# Nanobody edits against an XRE family transcriptional regulator

The target was an XRE family transcriptional regulator from Alphaproteobacteria.

Target sequence: MNFEQKEALARTRKSDPEAIRARLKAARVVVGLGQKEFAEAVQVKQTTYNSQEIKGRPSLEVIRYLHTNHRIDANFILFGDFVQLPGDIQTALFEALSSHD

Starting nanobody, numbered sequentially along the chain: QVQLQESGGGLVQAGGSLRLSCAASGRTFRILSMGWFRQAPGTEREFVAAISWISRPPYYADSVKGRFTISIDKAKNTVYLQMNSLKPEDTAVYYCAAPAFVSDGRIRRYWGQGTQVTVSS

In silico complex, binder last:
């Protein structure tokens, strides 16, 4: 996958709700938790987290958790930048983003 | 396209330990995480622990924190659950799970057949 293909898949420089939602779901897949368990890990109510994910409006708590515990930073979540990510995290995120069944 | 096989269950006295294993086979290159759930008779399946295959931080249900440890052996495509300080309340069928991503944003899971853990008082 070349750089332009990666930018298209990560929706680099797109911050509309759909782009942020797609990256946030990919991050949660890399973490390996369902919405319930992920909300518990971040220490927010499940209904609150589900709303944040659907609306593409992650709270600071969600963004901080992903950075601190899983090395997935705010620039990826909010803006789709990826070159700053550790190589193993980058690979996993692109695997998750390309799974559209 | 992923098969999961649990092993290591059995009967143990309270305070004892068991180590469960779950081996993954088939299209394992797409597994990004693995976890354990358990189900006692008459209850719904409950989450126990999960670990990211890539980023590696584990997450535990509160009921098992400090007593259970999840780990992986990537070369063997295997996840382990070390269960210490077992209580009768831990008695259940333990299931290994690996997520499959689906189009509506829900996570579906591949499941193993389960392994019985019985903790006598």
């Amino acid at each position: 996958m070349n750089f332009e293909q990666k930018e298209a898949l990560a929706r680099t420089r797109k911050s509309d709700p759909e782009a942020i939602r797609a990256r946030l779901k990919a991050a949660r897949v890399v973490v390996g938790l369902g919405q319930k368990e992920f909300a518990e890990a971040v220490q927010v109510k499940q209904t609150t987290y589900n709303s944040q994910e659907i609306k593409g409006r992650p709270s600071l708590e969600v963004i901080r958790y992903l950075h601190t515990n899983h090395r997935i930073d705010a620039n990826f979540i909010l803006f789709g930048d990826f070159v700053q990510l550790p190589g193993d995290i980058q690979t996993a995120l692109f695997e998750a983003l390309s799974s559209h069944d | 396209q992923v098969q999961l096989q649990e092993s290591g269950g059995g009967l143990v006295q309270a305070g004892g330990s068991l180590r469960l294993s779950c081996a993954a086979s088939g299209r394992t290159f797409r597994i990004l995480s693995m976890g354990w759930f358990r189900q006692a008779p008459g209850t719904e399946r409950e989450f126990v622990a999960a670990i990211s295959w890539i980023s590696r931080p584990p997450y535990y249900a509160d009921s098992v924190k400090g007593r259970f440890t999840i780990s992986i052996d990537k070369a063997k495509n295997t996840v382990y659950l070390q269960m210490n300080s077992l209580k009768p309340e831990d008695t259940a069928v333990y299931y290994c799970a690996a997520p499959a991503f689906v189009s509506d944003g829900r996570i579906r899971r591949y499941w193993g057949q389960g392994t019985q853990v019985t903790v006598s008082s």

All structures and binding effects here were model predictions, and experiments might show something different.

## P57V

P57V, in CDR2, gave a far better predicted binder than the starting design and became the reference. Proline had rested against target H70, whereas valine reached both N69 and H70. The binder also repositioned: its S33 gained a hydrogen bond to the target G32 backbone, and its S52 switched backbone partners from target V30 to V31. Removing proline's rigid ring may have let the loop settle more closely.

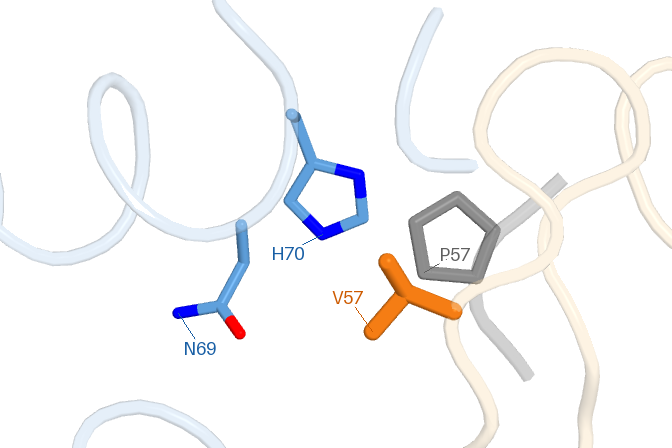
P57V beside target N69 and H70, with the old side chain gray, the new one orange and target residues blue. Here and below, any dashes link polar atoms that lie close in one sampled model; only those that persist from model to model count as bonds in the text.

## S52N, F101L and R108K

Together, S52N, F101L and R108K were expected to help, and this mutant became the reference. In CDR2, serine 52 had hydrogen-bonded to the target V31 backbone; the longer asparagine bonded to the V30 backbone too and touched H70. In CDR3, leucine 101 kept phenylalanine's contact with target E95 but lost A96. Neither residue at 108 engaged the target consistently. This mutant alone could not apportion the credit.

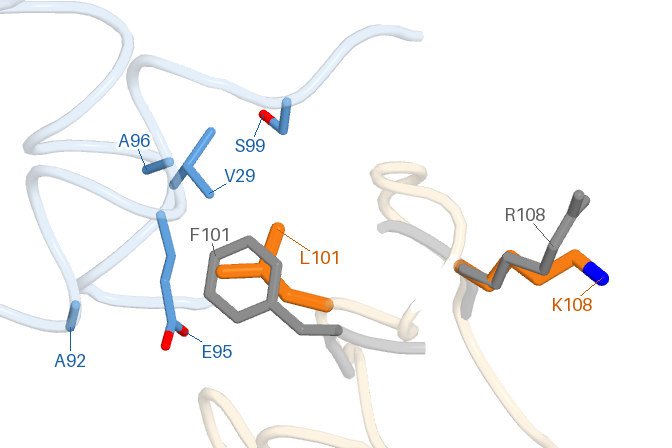
F101L and R108K, with target V29, A92, E95, A96 and S99.

## S55T

S55T was computed to be strongly unfavorable and was dropped. Both side chains at this CDR2 position lay against target H70 and hydrogen-bonded to it. Binder Y59 lost its contact with target E37, but the contacts did not explain so large a penalty.

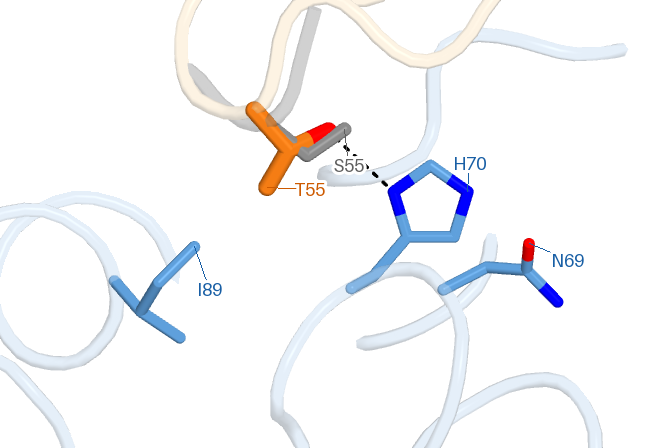
S55T with target N69, H70 and I89.

## R106Y

R106Y was predicted to be harmless but brought no gain, so the reference stood. Tyrosine lay against target H100 just as arginine had, suggesting that this CDR3 position did not need a positive charge.

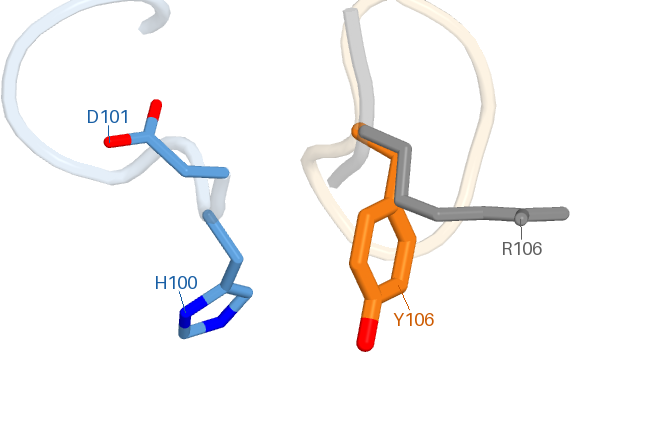
R106Y with target H100 and D101.

## G105S

G105S was expected to hurt badly and was not kept. The backbone of this CDR3 glycine had hydrogen-bonded to target H100, including to its backbone. Serine only grazed target S99, and neighboring binder R106 lost H100 too. Glycine probably allowed a close approach or backbone bend that a side chain obstructed.

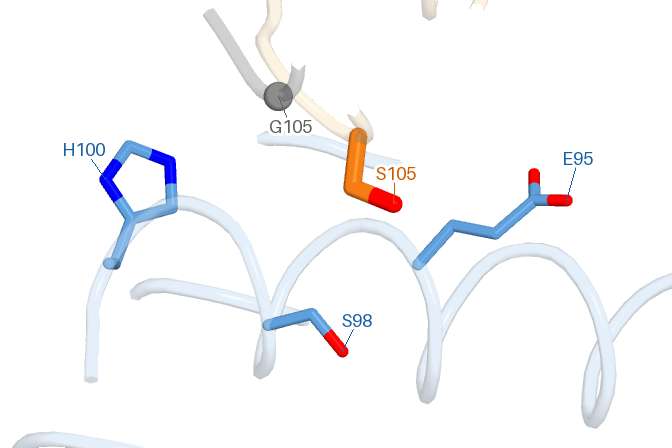
G105S with target E95, S98 and H100.

## R106I

R106I made a much poorer predicted binder, leaving the reference unchanged. Isoleucine lost arginine's contact with target H100, and binder Y59 lost target L33 and E37. Arginine and tyrosine both have long side chains with flat ends, which may have reached the histidine ring where short, branched isoleucine could not.

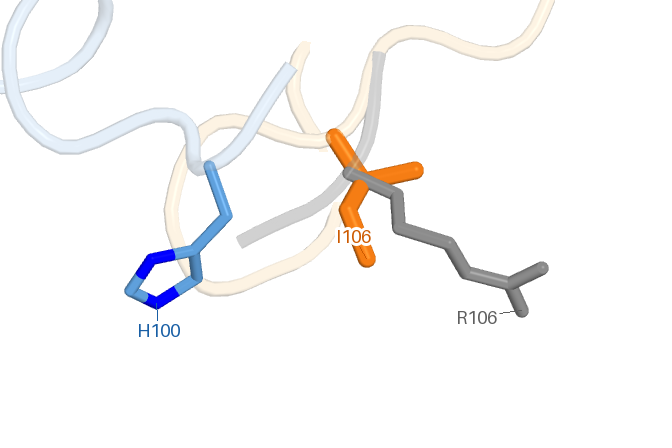
R106I with target H100.

## R30E

R30E was predicted to be very harmful and was discarded. This CDR1 arginine had lain against target A92 and E95, forming a salt bridge with the latter. With glutamate, the complex could not be modelled with confidence. Replacing an attraction with two facing negative charges was the likely cause.

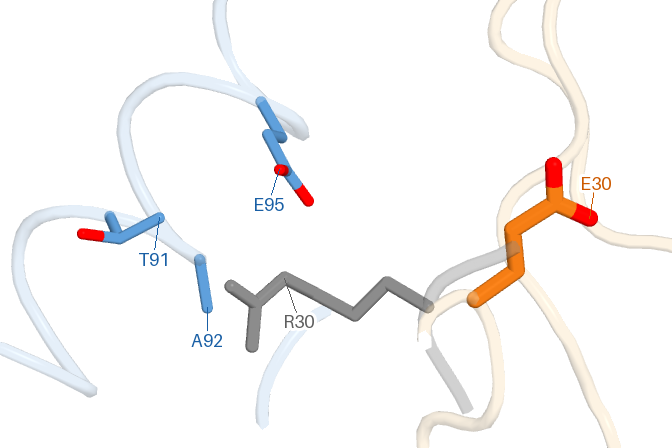
R30E with target T91, A92 and E95.

## L32F

L32F, in CDR1, was computed to be favorable and became the reference. Leucine had touched target V29, while phenylalanine covered both V29 and V30. The broader ring probably buried more of this hydrophobic patch on the target helix.

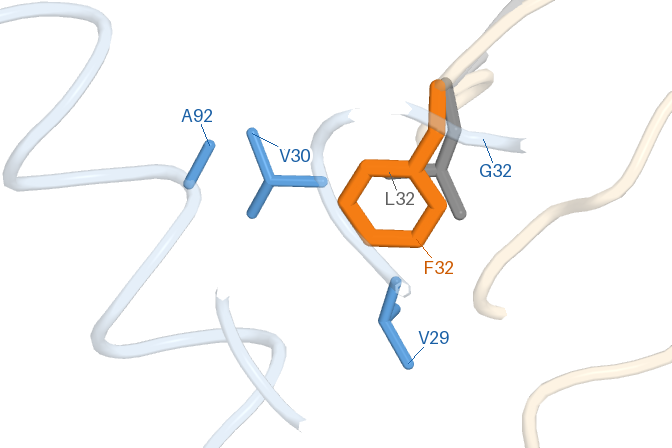
L32F with target V29, V30, G32 and A92.

## V57P

Restoring proline with V57P gave a far poorer predicted binder, so valine stayed. Valine had contacted target N69 and H70, but proline only brushed N69. The binder shifted and, despite new CDR1 contacts, lost the hydrogen bonds from its S33 and N52 to the target G32 and V30 backbones. Position 57 again appeared to influence how the whole binder sat.

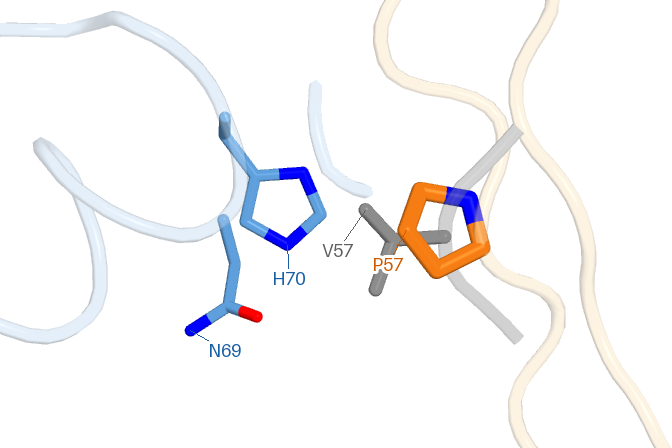
V57P with target N69 and H70.

## F32N

F32N was expected to hurt severely and was rejected. Where phenylalanine had covered target V29 and V30, the small, polar asparagine merely skimmed them and A92, probably leaving the patch poorly buried. CDR3 found new contacts, but its G105 lost the backbone bond to target H100 and its I107 left target S99.

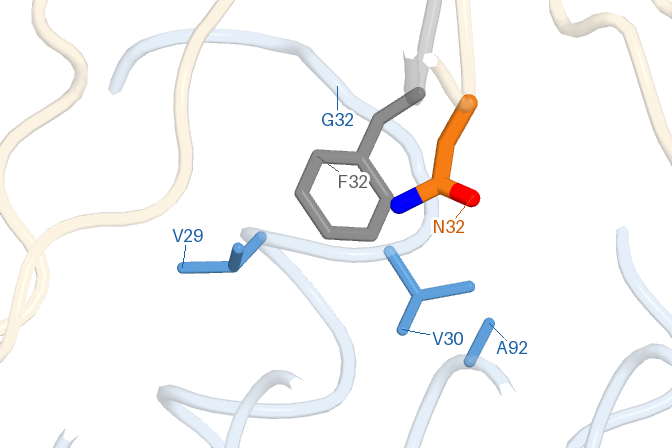
F32N with target V29, V30, G32 and A92.

## N52S

The reversion N52S was predicted to be neutral, and the reference kept asparagine. Serine retained the hydrogen bond to the target V31 backbone and nestled against that residue, while giving up the V30 bond and the H70 contact. Those extra contacts therefore seemed to contribute little.

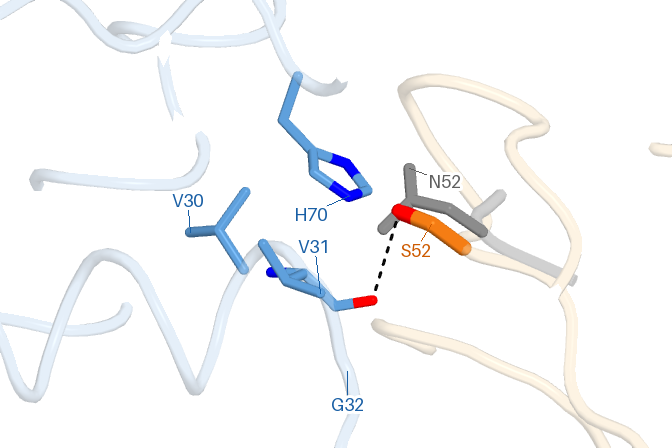
N52S with target V30, V31, G32 and H70.

## F32K

F32K was computed to be highly unfavorable and was not carried forward. Lysine abandoned target V29 and V30 for a salt bridge with E95, while binder R30 lost its own bridge to that glutamate. Binder G105 and I107 also lost their holds on target H100 and S99. The new charge apparently displaced an existing ion pair at the cost of hydrophobic contact.

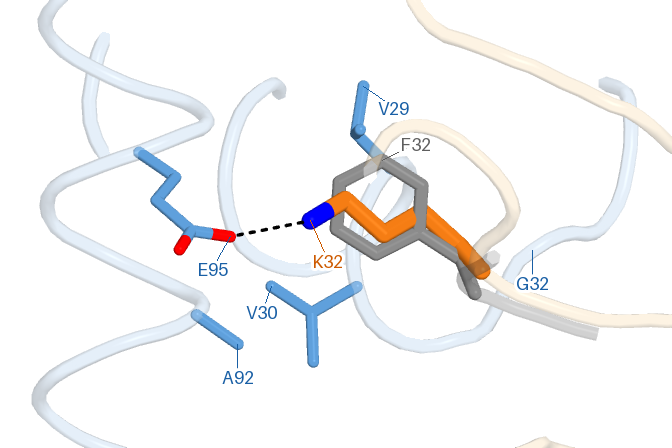
F32K with target V29, V30, G32, A92 and E95.

## S33A

S33A, in CDR1, left predicted binding about the same, and serine was retained. Alanine stayed against target G32 but could not make serine's hydrogen bond to its backbone. A small side chain fitting there may have mattered more than the hydroxyl.

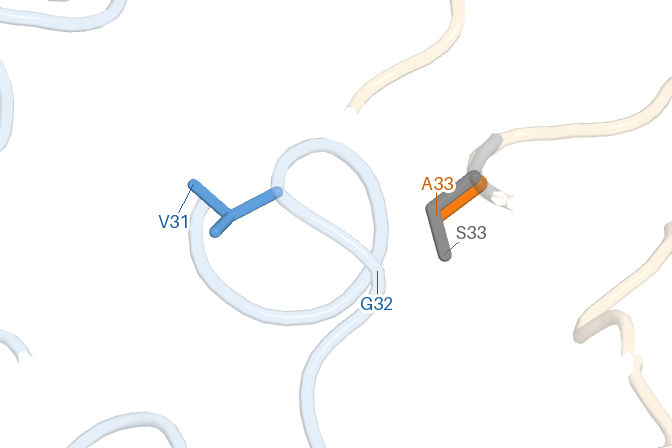
S33A with target V31 and G32.

## L101F

L101F was predicted to be very harmful, so leucine remained. Leucine had rested against target E95, whereas phenylalanine lay against target S99, H100 and D101 in an altered binding pose. Binder S33 lost target G32, and binder G105 lost its backbone bond to H100. The larger ring may have pushed CDR3 out of place. With N52S neutral, this suggested that F101L had driven the earlier three-edit gain, although the background now included F32.

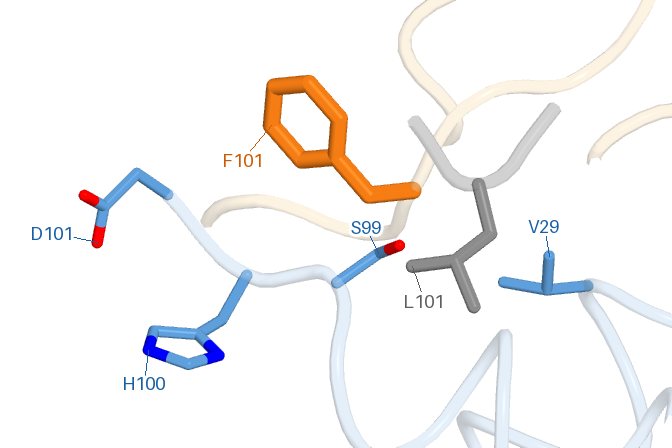
L101F, with the old binder laid onto the new pose, near target V29, S99, H100 and D101.

## F32V, G105N and R106N

Combining F32V, G105N and R106N produced a much poorer predicted binder, and none was kept. The binder moved, and valine 32 touched target V30 but no longer V29. Asparagine 105 lost glycine's backbone bond to target H100 and only grazed R28. Asparagine 106 had no lasting contact, though arginine's touch on H100 had already become faint. The blame could not be divided from this mutant alone.

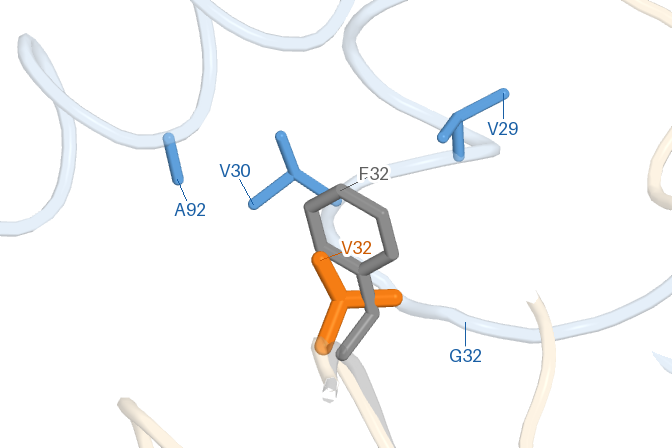
F32V with target V29, V30, G32 and A92.

## F32H

F32H was expected to hurt greatly, and the reference held. Histidine left target V29 and V30 to lie against A92 and hydrogen-bond to E95. Binder G105 and I107 again lost target H100 and S99. An aromatic ring was apparently insufficient if it was also small and polar.

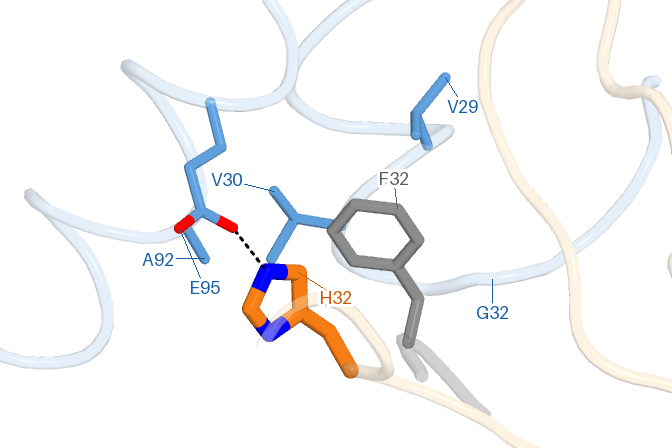
F32H with target V29, V30, G32, A92 and E95.

## F32V

On its own, F32V was computed to be strongly unfavorable and was dropped. Phenylalanine had spanned target V29 and V30, but the valine mutant yielded no trustworthy binding arrangement. Valine was hydrophobic yet probably too short to fill the site. This edit could have accounted for the loss seen alongside G105N and R106N, leaving their effects unresolved.

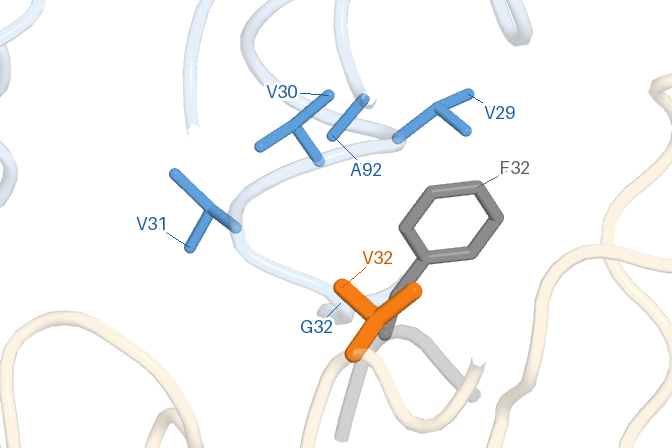
F32V with target V29, V30, V31, G32 and A92.

## What the predictions favored

The best design carried L32F, S52N, P57V, F101L and R108K. It was a far better predicted binder than the start, with a confidently modelled interface.

Best design: QVQLQESGGGLVQAGGSLRLSCAASGRTFRIFSMGWFRQAPGTEREFVAAINWISRVPYYADSVKGRFTISIDKAKNTVYLQMNSLKPEDTAVYYCAAPALVSDGRIKRYWGQGTQVTVSS

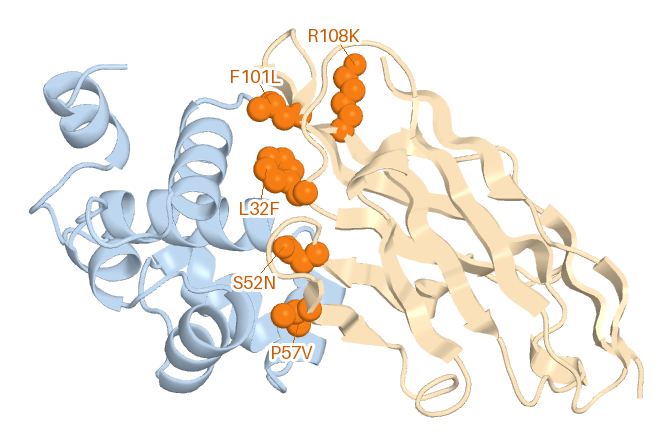
The whole final complex, with the target pale blue, the binder pale orange and side chains that differ from the start as orange spheres.

In CDR1, the predictions favored a large hydrophobic side chain at 32 to cover target V29 and V30. Phenylalanine beat leucine, while shorter, polar or charged replacements fared much worse. Arginine at 30 paired with target E95, and reversing that charge was costly. Position 33 accepted serine or alanine against target G32.

In CDR2, they favored valine over proline at 57 and serine over threonine at 55, both beside target H70. Either asparagine or serine at 52 could bond to the target V31 backbone. Binder I54, against target D88 and I89, and Y59, against E40 and A41, also supported the modelled interface but were never varied.

In CDR3, they favored leucine over phenylalanine at 101, beside target E95, and glycine at 105 for its backbone bond to target H100. Position 106 suited a long side chain such as arginine or tyrosine, but not isoleucine. The predictions argued against trading hydrophobic coverage or the close fit of CDR3 for a new polar contact.